# Sequence changes in a nanobody modelled against a Sphingomonadales DUF4259 domain-containing protein

The target was a DUF4259 domain-containing protein from Sphingomonadales.

Target sequence: MGAWGSKFDENDDAADWLDEFESSPNWLSVDAALDLGEDYVEAPEASIVLAACEVVAAGLGNASPQLSETVVAWAKANSTDAAQRKSAAKHAAERVRDDSELQELWSEAEEFSEWQRHVDETISRL

Starting nanobody, with both chains numbered sequentially as shown: QVQLVESGGGLVQAEGSLRLSCLVSGDVFNIASLGWYRQAPGKQREFVARIRISGIIDYADSVRGRFTISKDNSKKTLYLQMGSLQPEDTAVYYCRLATLRDYWGQGTQVTVSS

In silico complex, binder last:
Amino acid sequence: MGAWGSKFDENDDAADWLDEFESSPNWLSVDAALDLGEDYVEAPEASIVLAACEVVAAGLGNASPQLSETVVAWAKANSTDAAQRKSAAKHAAERVRDDSELQELWSEAEEFSEWQRHVDETISRL
Amino acid sequence: QVQLVESGGGLVQAEGSLRLSCLVSGDVFNIASLGWYRQAPGKQREFVARIRISGIIDYADSVRGRFTISKDNSKKTLYLQMGSLQPEDTAVYYCRLATLRDYWGQGTQVTVSS
Repeated sequence: MGAWGSKFDENDDAADWLDEFESSPNWLSVDAALDLGEDYVEAPEASIVLAACEVVAAGLGNASPQLSETVVAWAKANSTDAAQRKSAAKHAAERVRDDSELQELWSEAEEFSEWQRHVDETISRL
Repeated sequence: QVQLVESGGGLVQAEGSLRLSCLVSGDVFNIASLGWYRQAPGKQREFVARIRISGIIDYADSVRGRFTISKDNSKKTLYLQMGSLQPEDTAVYYCRLATLRDYWGQGTQVTVSS
């Protein structure tokens, strides 16, 4: 299915990850998403990074209005754990913004600057 | 509508060569990230080679120096030239075309006998 918009949850990969996350919230899933390694980041992984970053931002008190209330409540209840992931989330989101397949795919789209703005907004809340 | 059709698989002796082709229908070939992946029985699908939208080419370490990925934009075809084939290269090979959506072929079997 792919993407229908440029916001973090408007693609199949992020939406599927968030649905699974909401059913069993945990920091291991966030850590796995943020652990990119040295290899080129493919678009599915990159989309999930941005979703995981929104969970961290929610735990910092800076939730997007598009993130489900259940996930926001869980993340806020675990704010100390979210704070421990702040730096990793910011670095992963910057990697997606600057050097990923997702960035390359959006660079061919008319909505590229809108996508860049959304990612920068996510980063600003970390 | 985007369709990917792989061809060129088969049975080959160790140290042999094969050339895989992936014909892409539709107008998205030029704006896509293009790649080959493979899946051996009982294993997860793994990356083999990619041509990024930028034109940069990546290879998995296990195939570097033996495989060559290339494309022909006029024929909308992605290629994988496989040389020095070994039994561990036996797998179903899939082509991938990525835009803001992922498209996968049905796969072509490569079997390398000793």

The structures, and the effect of every sequence change, were inferred from a structure prediction model's view of the interface; nothing was measured.

## CDR2 and the tip of CDR3

The first mutant carried p.Arg50Gly + p.Ile53Val, both in CDR2. In the starting design, Arg50 packed against target Tyr40 and Glu42 and formed a salt bridge with Glu42. Ile53 packed on target Glu104, Leu105 and Glu108, and its backbone hydrogen-bonded to Glu104. The predicted effect was strongly negative, and the starting design remained the best design so far. The model did not place this mutant reliably, so its new contacts cannot be described. Glycine has no side chain to pair with the acidic Glu42, which probably contributed, although the two changes were not separated.

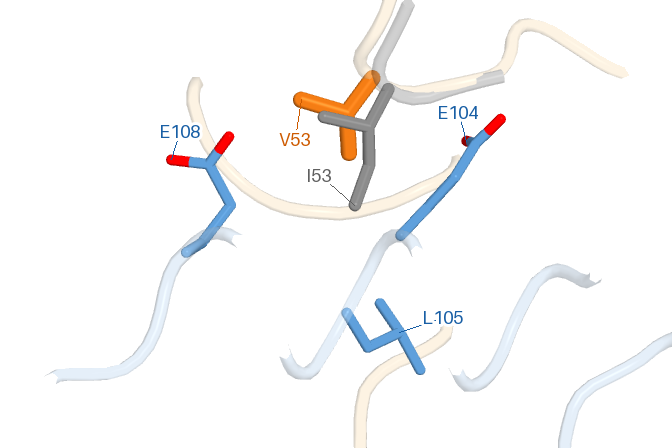
The p.Ile53Val change, laid onto the earlier design's pose, with the old side chain in gray, the new one in orange and target Glu104, Leu105 and Glu108 in blue. Only one of the repeated predictions is pictured each time, with dashes for its possible hydrogen bonds; a bond that most other predictions lack is treated as absent in the text.

The next mutant combined p.Ser54Arg in CDR2 with p.Leu100Met in CDR3. Ser54 had made only slight contact with target Glu104. Leu100 packed on target Leu105 and Trp106 and shared a backbone-to-backbone hydrogen bond with Ala3. Together the changes were expected to hurt binding, and neither was kept. Arg54 gained a hydrogen bond to target Ser107, and Met100 still packed on Leu105 and Trp106. However, the Ala3 bond was gone, as was the packing of the binder's Tyr37 on target Glu42. The contacts do not show which change was responsible.

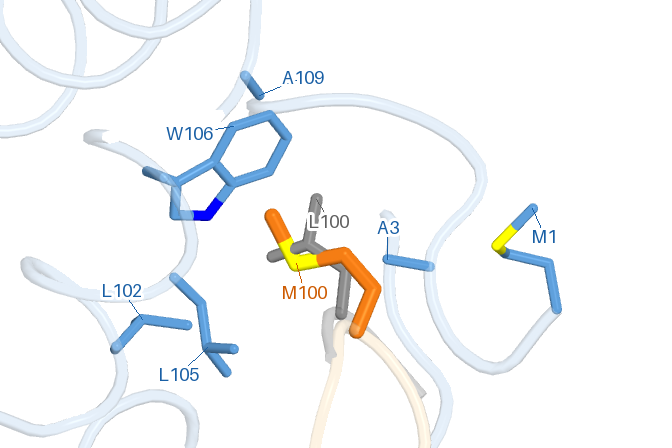
The p.Leu100Met change, shown with target Met1, Ala3, Leu102, Leu105, Trp106 and Ala109.

In p.Arg50Tyr + p.Asp58Trp, two CDR2 residues became large aromatics. Arg50 was the residue bridging to target Glu42 and packing on Tyr40, while Asp58 only grazed Tyr40. This pair was predicted to weaken binding by a large margin, so the best design so far was still the starting one. No dependable placement emerged from which to read new contacts. Tyrosine could in principle stack near Tyr40, but it lacks arginine's positive charge, a likely handicap opposite Glu42. The share due to Trp58 is unknown.

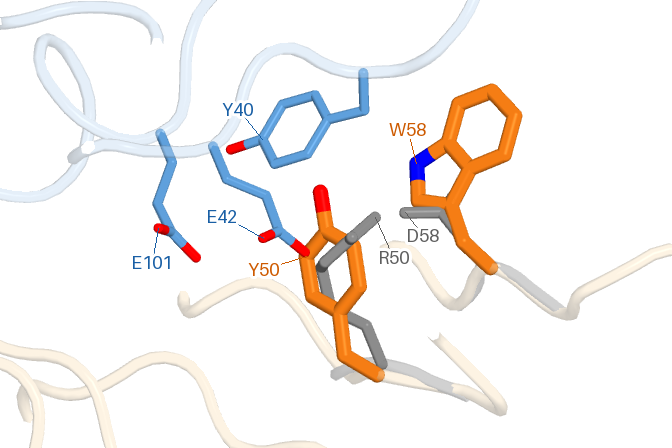
The p.Arg50Tyr and p.Asp58Trp changes, laid onto the earlier design's pose near target Tyr40, Glu42 and Glu101.

## CDR1 beside CDR2

One mutant joined p.Ser33His in CDR1 to p.Arg52Ile in CDR2. Ser33 had packed on target Glu101 and hydrogen-bonded to it, and Arg52 had packed on Tyr40. The predicted effect was negative and large, and both original residues were retained. The mutant's position on the target was too uncertain to interpret. Isoleucine's side chain cannot pair with the nearby acidic residues, which may have played a part, but the effect of His33 was not isolated.

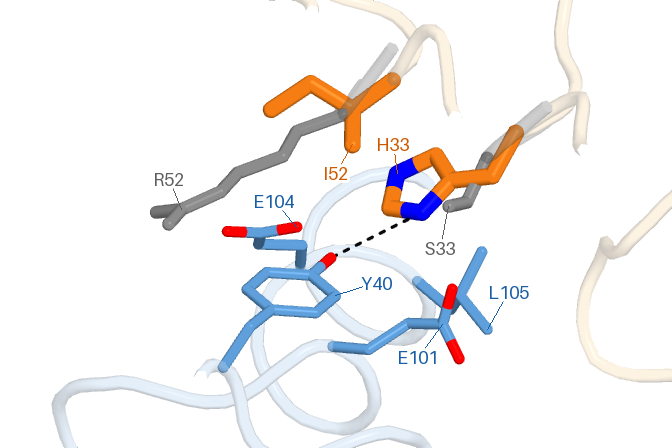
The p.Ser33His and p.Arg52Ile changes, shown with target Tyr40, Glu101, Glu104 and Leu105.

The same CDR1 position changed again in p.Ser33Ile + p.Ile53Leu. Ser33 was still the small polar residue contacting target Glu101, and Ile53 still packed on Glu104, Leu105 and Glu108 with a backbone hydrogen bond to Glu104. This combination was expected to help binding, and both changes were carried forward into a new best design so far. Ile33 now packed on target Glu101, Glu104 and Leu105. Leu53 touched its former partners only lightly and lost its backbone bond, and Arg50 no longer packed on Glu42. The wider nonpolar contact at position 33 may explain the gain, but no mutant tested it alone.

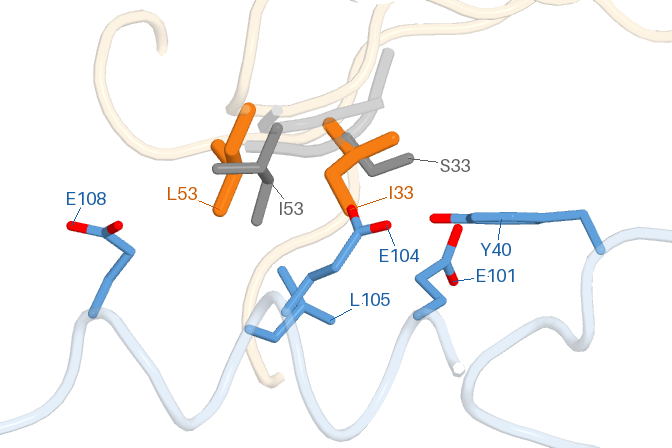
The p.Ser33Ile and p.Ile53Leu changes, shown with target Tyr40, Glu101, Glu104, Leu105 and Glu108.

## CDR3 and the target's N-terminus

A single change, p.Thr99Tyr, enlarged a CDR3 residue that had made only marginal contact with target Leu105. It was predicted to weaken binding, and Thr99 stayed. Tyr99 touched Leu105 no more than threonine had, so the added aromatic bulk brought no visible packing. Elsewhere, the binder's Arg96 gained a salt bridge with target Glu42, while Asp102 lost a backbone-to-backbone hydrogen bond with Met1. These mixed shifts do not clearly account for the result.

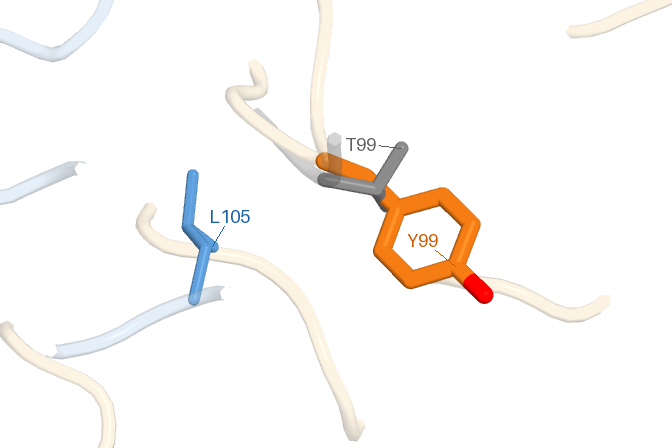
The p.Thr99Tyr change, shown with target Leu105.

The mutant p.Ile33Val + p.Arg50Tyr altered CDR1 and CDR2 together. Ile33 packed on target Glu101, Glu104 and Leu105, whereas Arg50 packed on Tyr40 and kept its salt bridge with Glu42. A large negative effect was predicted, and the best design so far was unchanged. The modelled complex was again too uncertain for a contact-by-contact reading. Losing the positive charge opposite Glu42 is a plausible cause; the effect of trimming isoleucine to valine cannot be judged separately.

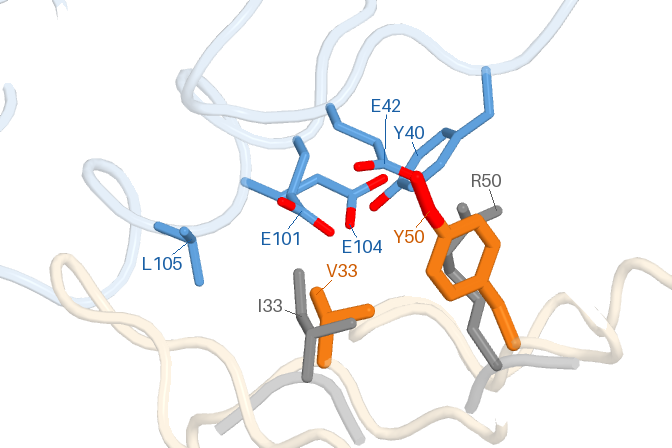
The p.Ile33Val and p.Arg50Tyr changes, shown with target Tyr40, Glu42, Glu101, Glu104 and Leu105.

In p.Arg50Val + p.Asp102Asn, the salt bridge from Arg50 to target Glu42 was again at stake. In CDR3, Asp102 shared a backbone-to-backbone hydrogen bond with Met1, but its negative charge lay close to target Glu101. The pair was expected to hurt binding severely, and neither change was adopted. Val50 still packed on Tyr40 but could not form the salt bridge. Asn102 made slight contact with Pro44 and lost the Met1 bond. The binder's Phe47 newly packed on Tyr40, and its Arg52 packed on Glu104 and bridged to Asp99. Those gains evidently did not compensate in the prediction, perhaps because the charge at position 50 was missing.

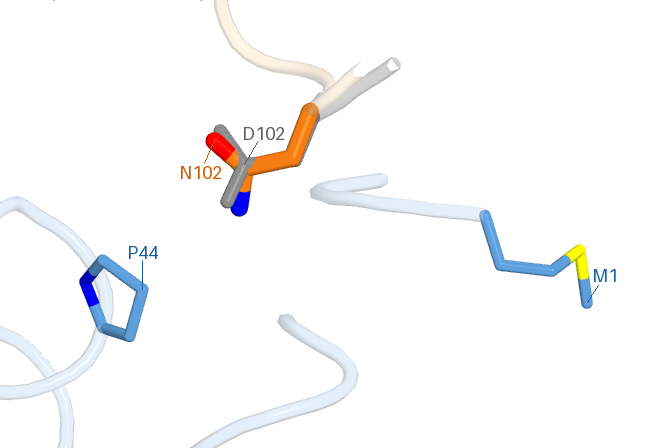
The p.Asp102Asn change, shown with target Met1 and Pro44.

Another mutant paired p.Arg52His in CDR2 with p.Leu100Met in CDR3. In the best design so far, Arg52 packed on target Tyr40 and formed a salt bridge with Glu104. Leu100 packed on Leu105 and Trp106 and was joined to Ala3 through a backbone-to-backbone hydrogen bond. The two changes together were predicted to strengthen binding, and both were carried forward. His52 packed on Tyr40 and Glu104 and hydrogen-bonded to Glu104. Met100 kept its packing on Leu105 and Trp106 without the Ala3 bond. Leu53 regained a backbone hydrogen bond to Glu104, and Arg96 bridged to Glu42. Histidine, being both aromatic and polar, may suit this mixed surface, but the pair shares the credit.

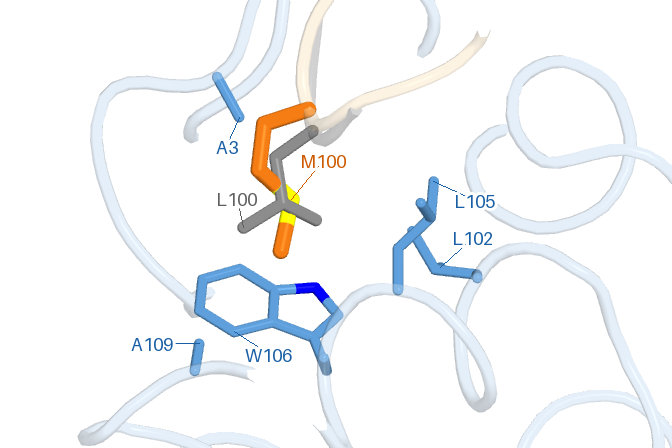
The p.Leu100Met change, shown with target Ala3, Leu102, Leu105, Trp106 and Ala109.

## CDR2 and CDR3 around Leu105 and Trp106

The changes p.Leu53Ile + p.Thr99Val were both modest in size. Leu53 packed on target Glu104 and Glu108 with a backbone hydrogen bond to Glu104, and Thr99 barely met Leu105. Even so, the predicted effect was negative and large, and Leu53 and Thr99 were retained. Both new residues reproduced the contacts of the old ones. The visible losses were elsewhere: the salt bridge from Arg96 to Glu42 and the packing of the binder's Arg101 on Gly2. The lost charge pairing may have contributed, but the contacts do not say which change caused it.

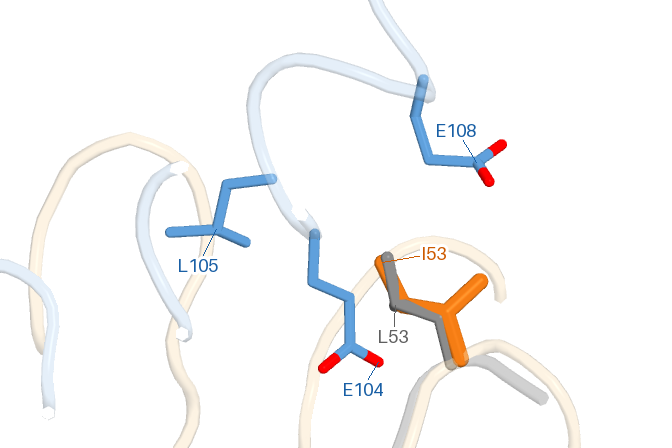
The p.Leu53Ile change, shown with target Glu104, Leu105 and Glu108.

With p.Ile33Thr + p.Met100Ser, two nonpolar side chains were replaced by smaller polar ones. Ile33 packed on target Glu101, Glu104 and Leu105, and Met100 on Leu105 and Trp106. Binding was predicted to weaken greatly, leaving the best design so far as it was. No trustworthy pose was available to show new contacts. Reduced nonpolar surface around Leu105 is a reasonable explanation, though the two positions were not tested apart.

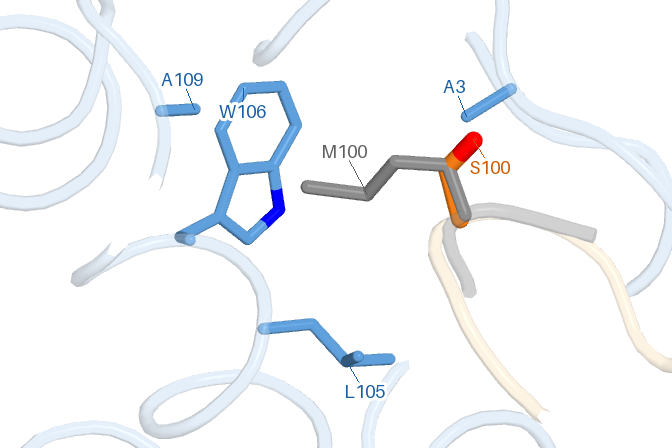
The p.Met100Ser change, laid onto the earlier design's pose near target Ala3, Leu105, Trp106 and Ala109.

The single CDR3 change p.Arg96Tyr removed an arginine that formed salt bridges with both target Glu42 and Glu101. It was expected to hurt binding badly, so Arg96 remained. The mutant could not be positioned with confidence. Because nothing else had changed, the predicted loss belongs to this substitution, and the likely reason is that neutral tyrosine cannot replace a positive charge between two acidic residues.

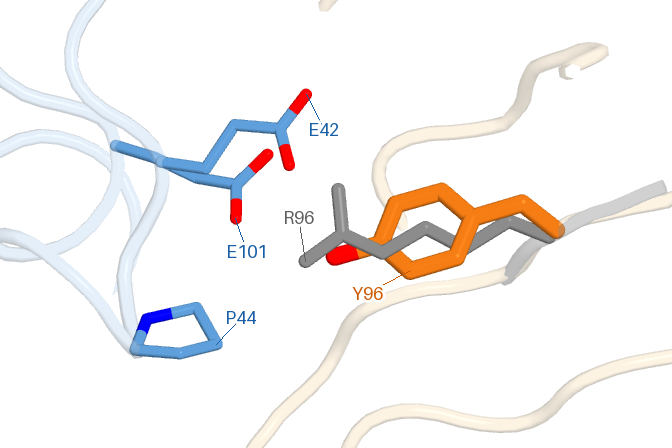
The p.Arg96Tyr change, laid onto the earlier design's pose near target Glu42, Pro44 and Glu101.

In p.Leu53Arg + p.Met100Phe, both side chains grew. Leu53 had packed on target Glu104 and Glu108 and hydrogen-bonded through its backbone to Glu104; Met100 had packed on Leu105 and Trp106. The predicted effect was negative, and the changes were dropped. Arg53 kept the backbone bond, added a side-chain hydrogen bond to the backbone of Leu105, and packed on Leu105 and Glu108. Phe100 packed on Ala3 as well as Leu105 and Trp106. These contacts look richer, so they do not explain the decline.

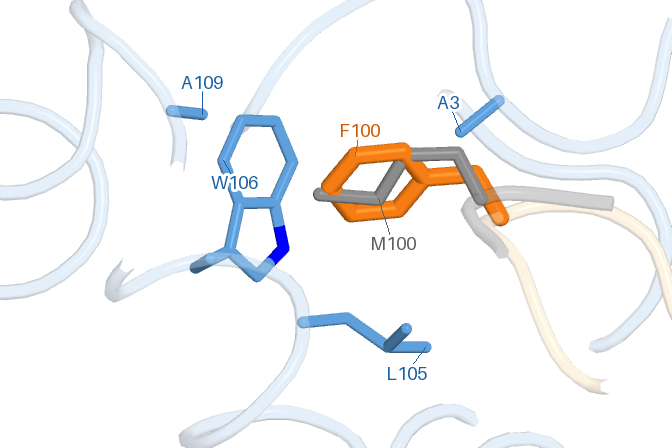
The p.Met100Phe change, shown with target Ala3, Leu105, Trp106 and Ala109.

The mutant p.Arg50Ser tested CDR2 position 50 on its own. Arg50 packed on target Tyr40 and held the salt bridge with Glu42. A large weakening of binding was predicted, and arginine was kept. The model gave no firm placement for the mutant. Serine is polar but short and uncharged, so the loss of the charge pairing with Glu42 is the simplest inference.

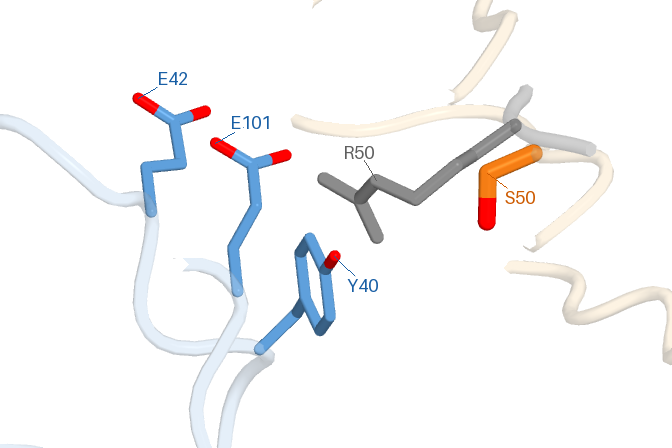
The p.Arg50Ser change, shown with target Tyr40, Glu42 and Glu101.

Position 53 was likewise examined alone in p.Leu53Val. Leu53 still packed on target Glu104 and Glu108 and supplied a backbone hydrogen bond to Glu104. The change was expected to hurt binding substantially, and Leu53 stayed in the best design so far. Val53 only skimmed Glu104 and Glu108, its backbone bond disappeared, and Arg96 lost its salt bridge with Glu42. The shorter side chain probably reached the surface less well.

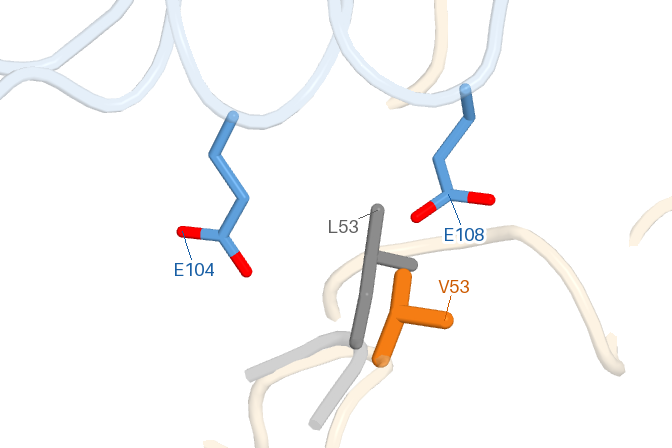
The p.Leu53Val change, shown with target Glu104 and Glu108.

## CDR3 on the Glu101 side

The single change p.Asp102Ile replaced an acidic CDR3 residue lying close to target Glu101, where two negative charges faced an unfavorable pairing. It was predicted to strengthen binding and was carried forward. Ile102 packed on target Pro44. Removing the like charge and adding nonpolar contact could both have helped, and no other change shares the credit.

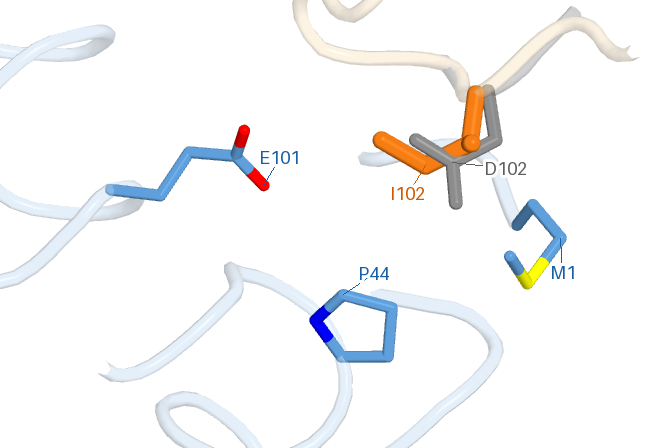
The p.Asp102Ile change, shown with target Met1, Pro44 and Glu101.

The mutant p.Ser54Leu + p.Ile102His returned to CDR2 and CDR3. Ser54 made slight contact with target Glu104, and Ile102 packed on Pro44. The predicted effect was negative, so both residues were left as they were. Leu54 only brushed Glu108, while His102 packed on Ala43 and Pro44. Since contact near Pro44 was maintained or even broadened, the contacts do not explain the result.

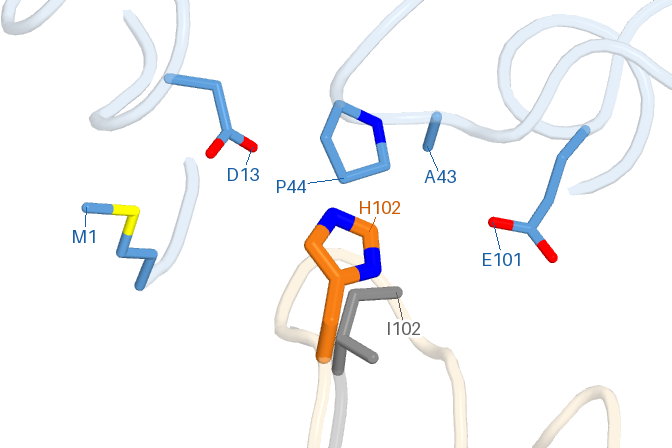
The p.Ile102His change, shown with target Met1, Asp13, Ala43, Pro44 and Glu101.

Finally, p.Ile33Tyr + p.Arg96Gly changed CDR1 and CDR3. Ile33 packed on target Glu101, Glu104 and Leu105, and Arg96 bridged to Glu42 and Glu101. The pair was predicted to weaken binding by a wide margin and was not adopted. Its arrangement on the target could not be resolved with confidence. Glycine's lack of a charged side chain probably mattered, while the contribution of Tyr33 remains unknown.

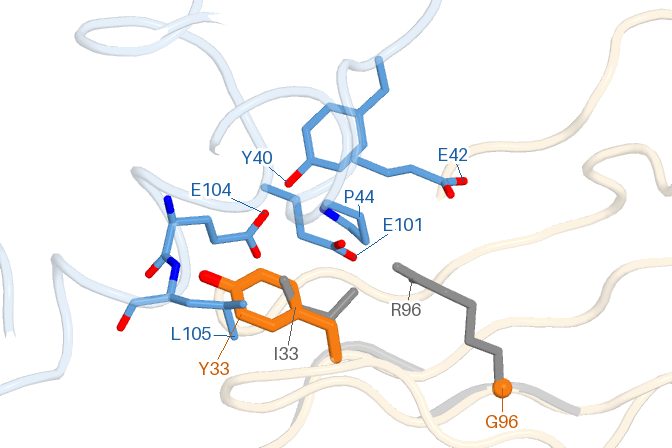
The p.Ile33Tyr and p.Arg96Gly changes, laid onto the earlier design's pose near target Tyr40, Glu42, Pro44, Glu101, Glu104 and Leu105.

## The resulting interface

The overall best design carried p.Ser33Ile + p.Arg52His + p.Ile53Leu + p.Leu100Met + p.Asp102Ile. Relative to the starting nanobody, its predicted improvement was large, and its modelled interface was confident.

Final nanobody: QVQLVESGGGLVQAEGSLRLSCLVSGDVFNIAILGWYRQAPGKQREFVARIHLSGIIDYADSVRGRFTISKDNSKKTLYLQMGSLQPEDTAVYYCRLATMRIYWGQGTQVTVSS

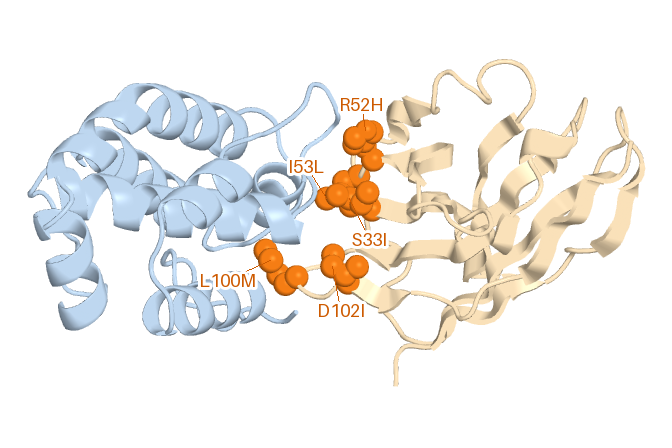
The whole final complex, with the target in pale blue, the binder in pale orange and the side chains that differ from the start as orange spheres.

## What this target wants from a binder

The predictions favored positive charge opposite the target's acidic residues. Arg50, facing Glu42, was the most consistent requirement: glycine, tyrosine, valine and serine all came with large predicted losses, and serine did so alone. Arg96, between Glu42 and Glu101, also appeared essential, since tyrosine alone was strongly unfavorable. Neutral replacements at either position are best avoided.

Around Leu105 and Trp106, the predictions favored nonpolar side chains of suitable shape. Isoleucine at position 33 and methionine at position 100 were kept, but each arrived with a partner change, so their individual value is uncertain. Methionine also appeared in one unfavorable pair. At position 53, leucine was clearly preferred to valine; the evidence against isoleucine and arginine is weaker because other changes accompanied them.

Histidine at position 52 offered packing on Tyr40 and a hydrogen bond to Glu104, again with shared credit. At position 102, near Pro44 and Glu101, isoleucine was favored over aspartate, which argues against negative charge there. Changes at positions 54, 58 and 99 brought no predicted benefit, though only tyrosine at position 99 was tested alone. More contacts did not always mean a better prediction, so charge and fit deserve as much attention as the size of the contact surface.